# Nanobody variants against a Bacillaceae ABM domain-containing protein

The starting design was a 123-residue nanobody that sat with all three CDRs against an ABM domain-containing protein from Bacillaceae, covering a helical surface and the neighbouring strands and loop.

Target: MLIIHAKSFVKPEFKEEYLEKVNVMIAGSRKEEGNVSYSLFQDTENENAFMMVEVWRDAEAVALHEKSDHFVQFVTNAKEFFSAPLELKVFAGEEAKLS

Starting nanobody: EVQLLESGGGEVQPGGSLRLSCAASGFTTLPPYSSWYRQAPGKQREWVSIIKLLGETKYAESVKGRFTISRDNAKNTLYLQMSSLRAEDTAVYYCARAYFPVYDGDEDGFDYWGQGTLVTVKP

Structure prediction before any mutation:
Amino acid sequence: MLIIHAKSFVKPEFKEEYLEKVNVMIAGSRKEEGNVSYSLFQDTENENAFMMVEVWRDAEAVALHEKSDHFVQFVTNAKEFFSAPLELKVFAGEEAKLS
Amino acid sequence: EVQLLESGGGEVQPGGSLRLSCAASGFTTLPPYSSWYRQAPGKQREWVSIIKLLGETKYAESVKGRFTISRDNAKNTLYLQMSSLRAEDTAVYYCARAYFPVYDGDEDGFDYWGQGTLVTVKP
């Protein structure tokens, strides 16, 4: 499994538009066969900071995601929303069994 | 201050080889999409190669089989190994990095660019 943390810093004047557009991306991403989960979180200490936490089956699933219409539509002009560079981290591993 | 700095250019005979490097410095988070472009005198800048988030590589048709893009994430360095060089490969070579995927040939999608390194293949 691949886990992606994509942290965004959004300009206050674009936050409503960002949330509208990112919800379209979330809905599309969750329909992808290779998607395990795809969720947006807001930083409780910075209302303009958001993290997308994504879990994908494998690298092929991520490659297909990056070609999807909902991803391409979001990344077009997405830089307009951001007040700082995107912080992106990728982890590889499996969910630990607790029982 | 964030910076991309190319090196390794120079003069070479036809059929020769060069390795270009692009060192990234000053980034809190290194942009993961990396590409090489080149610009011959009097020409538009053209795409050469890209390495994507998870290491997938793609090449312009004119360089396939002769050029290899690679990276060393521990050194924050992008490479272009060039072999079987031809006169038409003479150009200033630029590295570029982006936080978002850049679709083939879309240079407007890159966030950062280096200053370039000159490669001259003698006639």

All structures and binding effects were computed rather than measured. Numbering is sequential along each chain, and residues belong to the nanobody unless marked as the target's.

In CDR1, P32 rested on target L88, and Y33 hydrogen-bonded to target E66. In CDR2, L53 lay against target L88 and V90, and L54 against target A59 and V62. CDR3 covered the rest: Y99, F100, P101 and Y103 spread over a largely hydrophobic surface including target F71, V72, V75, F82 and L86, while D111 formed a salt bridge with target K79.

1. My read on K58->D was a probable gain in predicted affinity over the start. Neither side chain made a steady target contact from this CDR2 position, so the contacts at this stage did not explain the gain. This became the working design.

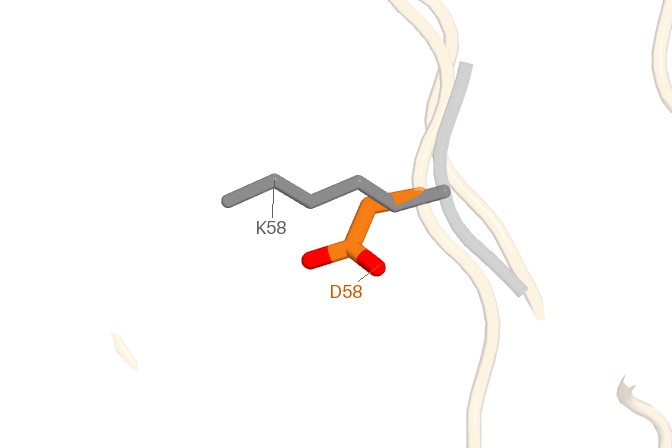
K58->D, with the old side chain gray and the new one orange; target residues, blue in close-ups, were too distant to draw. The close-ups each come from a single predicted structure, whose polar contacts are dashed; the text counts only contacts that most of the models share.

2. Due to D108->W/Y112->M in CDR3, the predicted interaction was severely undermined. The backbone of D108 had hydrogen-bonded to target K79, and Y112 had grazed target P85. The variant could not be placed reliably, and neither replacement could be blamed alone. Both were dropped.

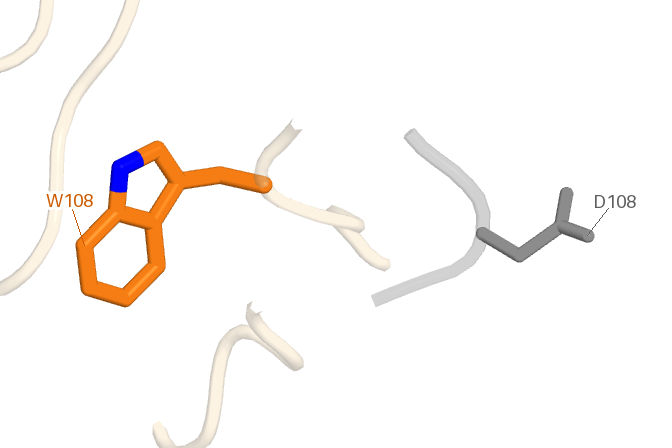
D108->W, laid onto the earlier design's pose, with no target residue near enough to draw.

3. P101->I amounted to a large downgrade in predicted binding and was set aside. This CDR3 proline had rested against target E66 and F71, whereas the variant gave no dependable binding geometry. Proline restricts the backbone, so it may have helped shape the loop.

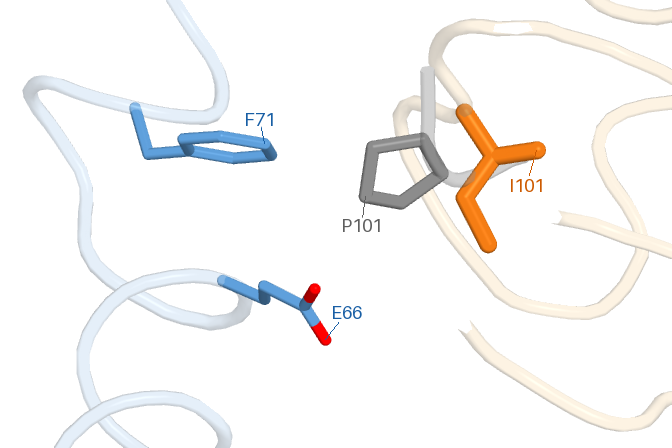
P101->I beside target E66 and F71.

4. The Y33->R variant was predicted to bind less tightly than the working design. Arginine exchanged tyrosine's hydrogen bond and packing with target E66 for a salt bridge, and F100 shifted from target V75 and L86 toward K79 and A84. Charge pairing apparently did not make up for the phenol's fit, and Y33 stayed.

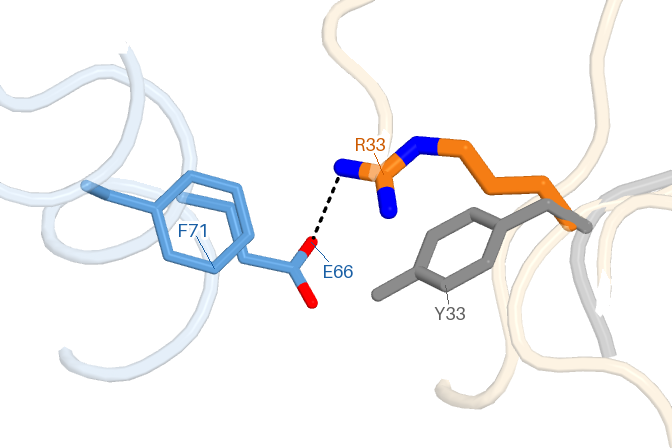
Y33->R with target E66 and F71.

5. I read K52->Y/F110->W as a likely gain in modelled affinity. In CDR2, K52 had lacked a steady contact, but tyrosine lay against target E66 and K67. In CDR3, W110 only brushed target K79, as F110 had. Y103 gained target V75, while L53 lost target V90 and P101 lost target E66. The tyrosine's packing seemed the likelier cause, though this design did not isolate it. Both replacements were carried forward.

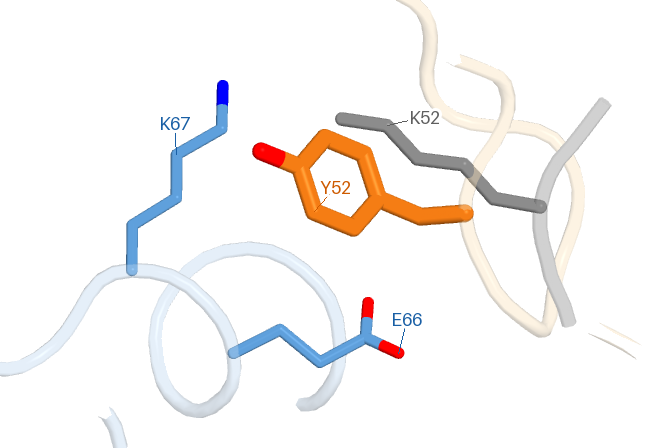
K52->Y with target E66 and K67.

6. With Y52->K/Y103->L, the computed interaction was weakened. Lysine gave up the packing at 52, hardly reaching target E66. Leucine kept contact with target V72 and V75 and added T76, but lacked the hydroxyl to bond to the target's E66 backbone. E56 also came close to the like-charged target E66. Either replacement could have mattered, and both tyrosines stayed.

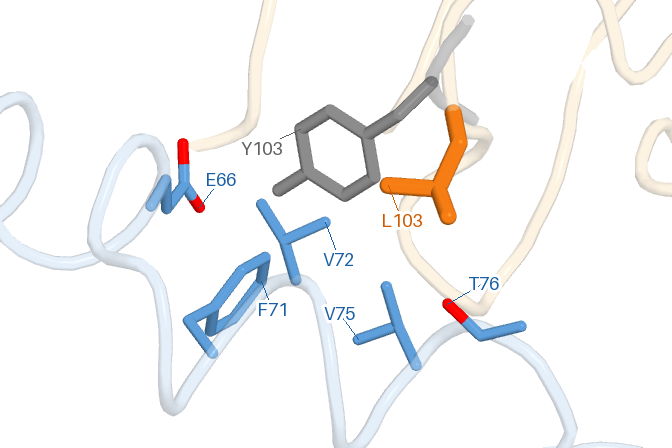
Y103->L among target E66, F71, V72, V75 and T76.

7. P101->F was best thought of as a downgrade to predicted binding. Phenylalanine still met target F71, but Y103 lost its hydrogen bond and its contact with target V75, and Y33 lost its packing against target E66. The larger ring may have displaced its neighbours, and it was not kept.

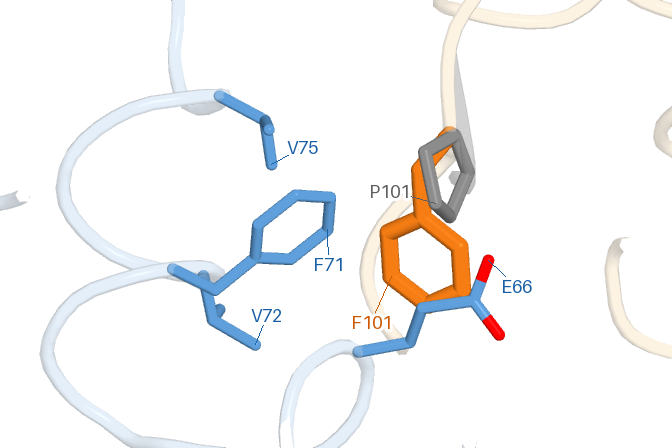
P101->F with target E66, F71, V72 and V75.

8. The P101->I variant, now made in the background containing Y52 and W110, was predicted to bind less tightly than the working design. Isoleucine touched target F71 just as proline did, so the contacts did not explain the loss. A role in loop shape remained plausible, and proline stayed.

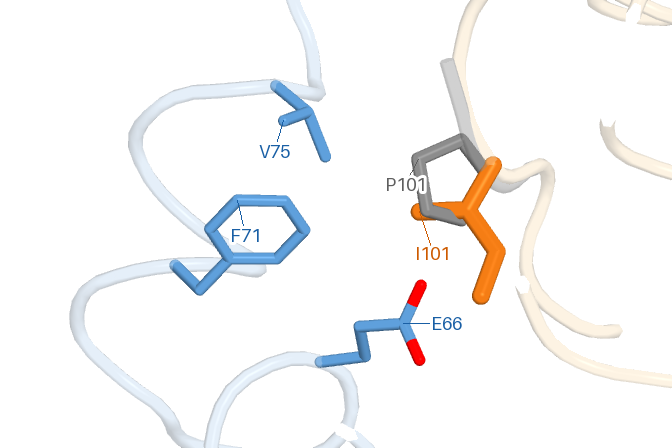
P101->I with target E66, F71 and V75.

9. My reading of F100->N was a probable loss in computed affinity. The ring had nestled among target V75, A78, F82 and L86, whereas asparagine only hydrogen-bonded to the target's L86 backbone. Y33 and Y103 also lost their hydrogen bonds to target E66. A polar amide seemed ill suited to this greasy patch, and F100 was retained.

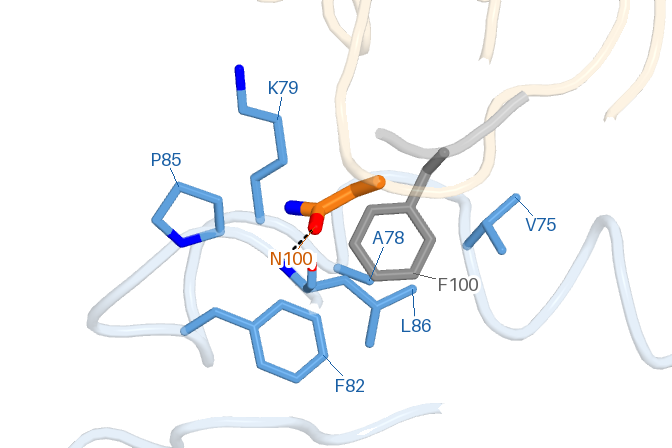
F100->N amid target V75, A78, K79, F82, P85 and L86.

10. Due to L54->E, the modelled interaction was badly undermined. Leucine had covered target A59 and V62. Glutamate touched target A59 and A63 and brought its carboxylate near target E66, so repulsion probably compounded the loss of nonpolar contact. L54 stayed.

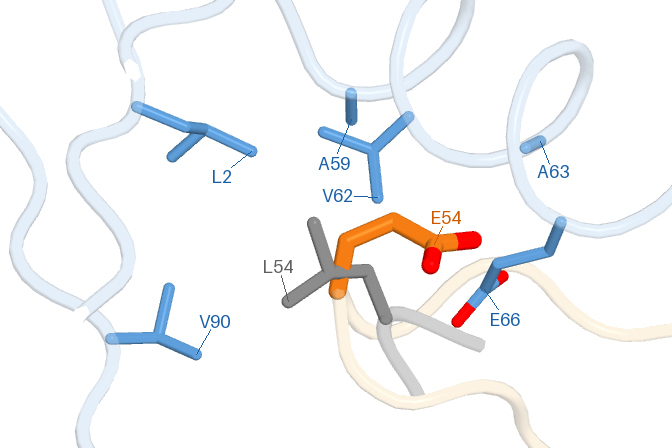
L54->E with target L2, A59, V62, A63, E66 and V90.

11. Y52->R/W110->Q came out as a downgrade to predicted binding. Arginine lay along target A63 and K67 and formed a salt bridge with target E66, but the positive charge of that same K67 may have offset the benefit. Glutamine, like tryptophan, only skimmed target K79. The two effects were not separated, and neither replacement was kept.

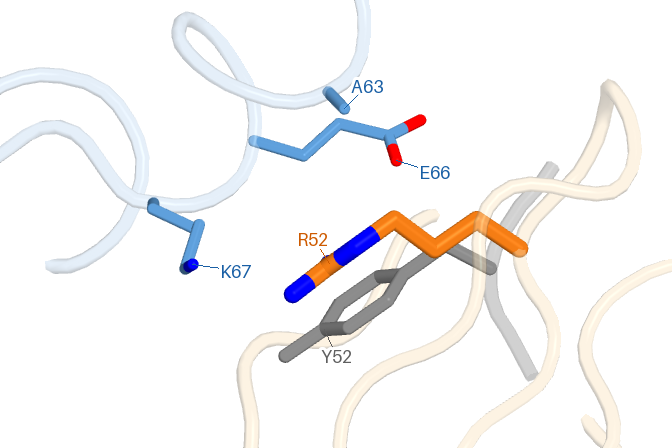
Y52->R beside target A63, E66 and K67.

12. The L54->Y/G109->R variant was expected to bind far less tightly than the working design. Tyrosine kept target A59 but left V62 for the target's strand residues L2 and V90. In CDR3, glycine's backbone hydrogen bond to target K79 gave way to arginine packing against target T76 and bonding to its backbone. Added bulk at either site might have been responsible, and both were dropped.

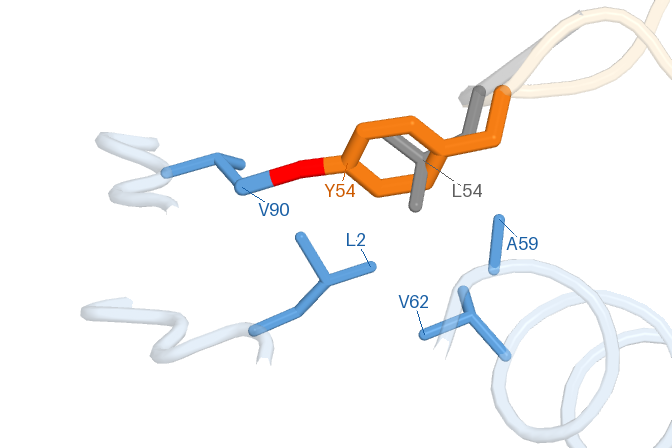
L54->Y with target L2, A59, V62 and V90.

13. My read on F100->A was probably no real difference in predicted affinity. Alanine surrendered the ring's packing, leaving a glancing contact with target V75, and L53 lost target L88. The contacts did not explain this tolerance, but it suggested that asparagine's cost had come more from polarity than from the missing ring. The working design kept F100.

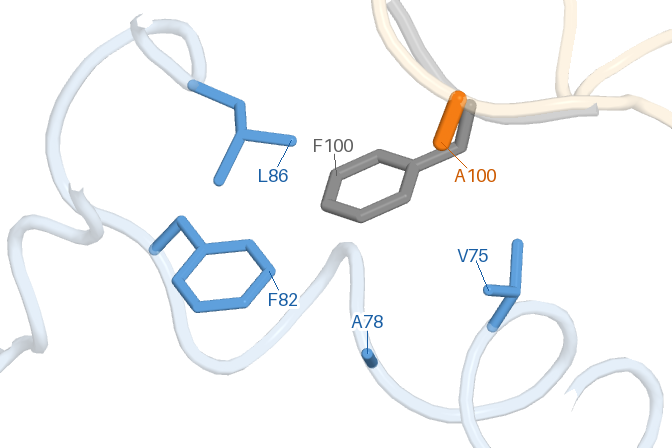
F100->A with target V75, A78, F82 and L86.

14. Due to E56->S in CDR2, the predicted interaction was reinforced. Glutamate had touched target A63 and formed a salt bridge with target K67, while serine only grazed target A63 and E66. Removing a negative charge near target E66 may have outweighed the lost bridge. S56 joined the working design.

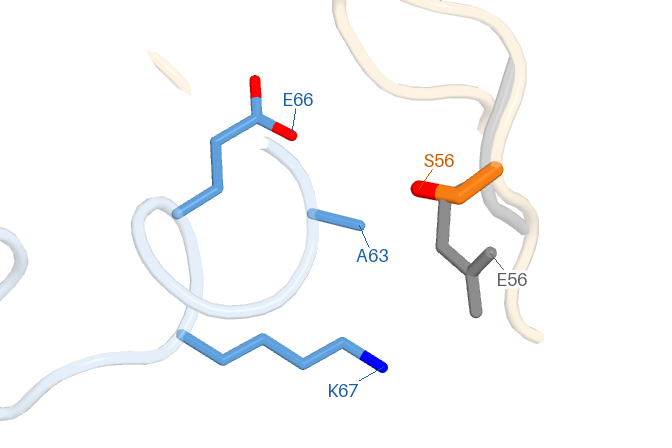
E56->S near target A63, E66 and K67.

15. L53->F/Y103->E counted as a major downgrade to modelled binding. L53 by now made a backbone hydrogen bond to target E66; phenylalanine instead leaned on target I4 and V90. Glutamate kept target V72 and bonded to target T76, but lost target V75 and the bond to the target's E66 backbone. A salt bridge that D58 had come to make with target K67 also disappeared. The damage could not be apportioned, and neither replacement was retained.

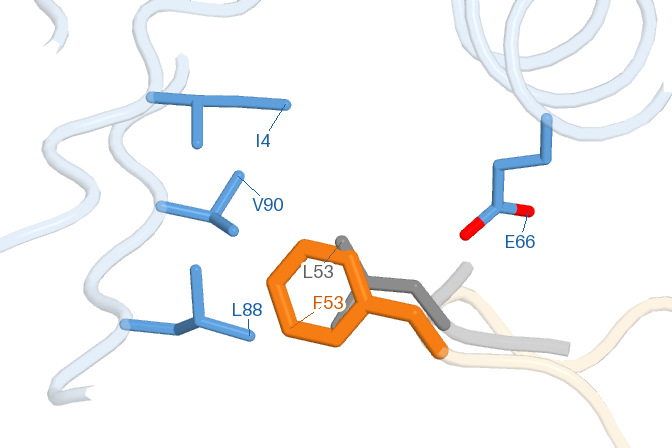
L53->F with target I4, E66, L88 and V90.

16. The Y33->F/Y52->T variant was computed to bind much less tightly than the working design. Phenylalanine lacked the hydroxyl that bonded to target E66, and threonine lacked the ring that covered target E66 and K67. The L53 backbone bond and the D58 salt bridge went too, suggesting an interdependent network. Both tyrosines remained.

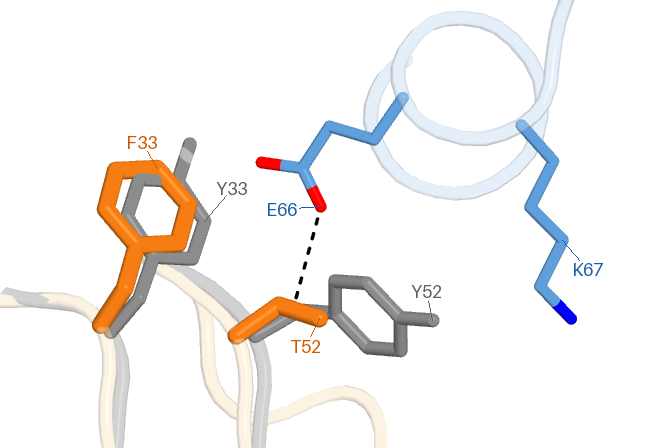
Y33->F/Y52->T beside target E66 and K67.

17. I took Y52->N/F100->V as a probable large loss in predicted affinity. Asparagine held target E66 but not K67, valine reached only target V75, and the D58 salt bridge broke again. Since alanine had been tolerated at 100, I suspected position 52, although valine was never tested alone. The pair was discarded.

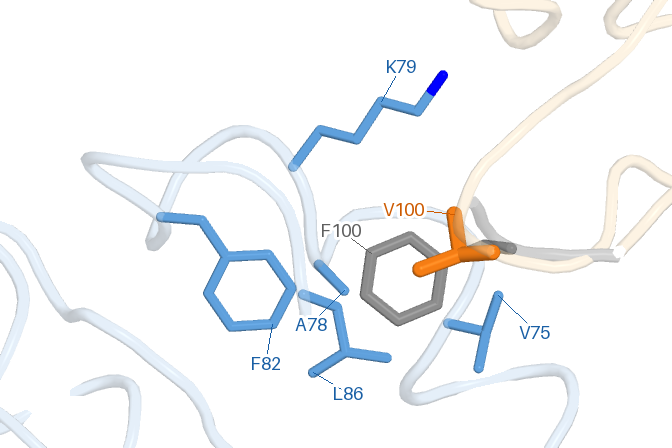
F100->V among target V75, A78, K79, F82 and L86.

18. With L54->W, the computed interaction was sharply weakened. Leucine had fitted against target A59, V62 and V90. Tryptophan lost target V62 while reaching target L2 and A92, and L53 gained target V90. Despite the wider contact, the indole was probably too bulky for leucine's niche, and L54 stayed.

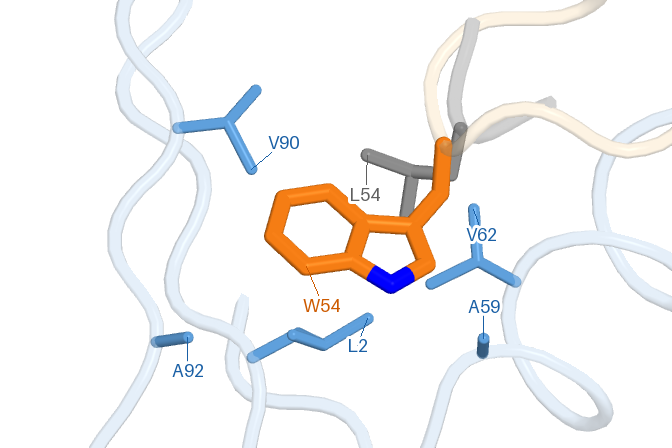
L54->W with target L2, A59, V62, V90 and A92.

The best overall was design 14, carrying K52->Y/E56->S/K58->D/F110->W. It was predicted to bind far better than the start, with moderate confidence in its modelled interface.

Final nanobody: EVQLLESGGGEVQPGGSLRLSCAASGFTTLPPYSSWYRQAPGKQREWVSIIYLLGSTDYAESVKGRFTISRDNAKNTLYLQMSSLRAEDTAVYYCARAYFPVYDGDEDGWDYWGQGTLVTVKP

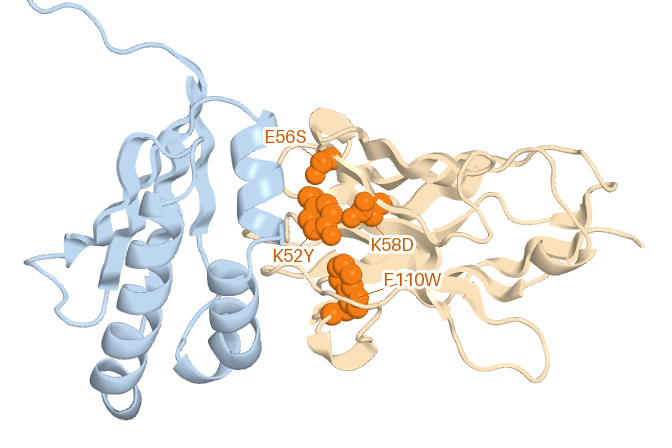
The final complex, with the target pale blue, the nanobody pale orange and the side chains that differ from the start as orange spheres.

The predictions favored a binder organized around target E66 and K67. They preferred tyrosines at 33, 52 and 103, offering ring packing and, at 33 and 103, hydrogen bonds to the side chain and backbone of target E66. Around these sat the L53 backbone bond, a small neutral serine at 56 and an aspartate at 58 paired with target K67. The nonpolar surface was best served by leucine at 54 against target A59 and V62, and by proline at 101 against target F71. Position 100 accepted phenylalanine or alanine, while G109 and D111 held target K79, though neither was varied alone. The predictions argued against an acid or a large ring at 54, a polar amide at 100, bulkier residues at 101, and trading the tyrosines for charged side chains, even where a salt bridge to target E66 resulted.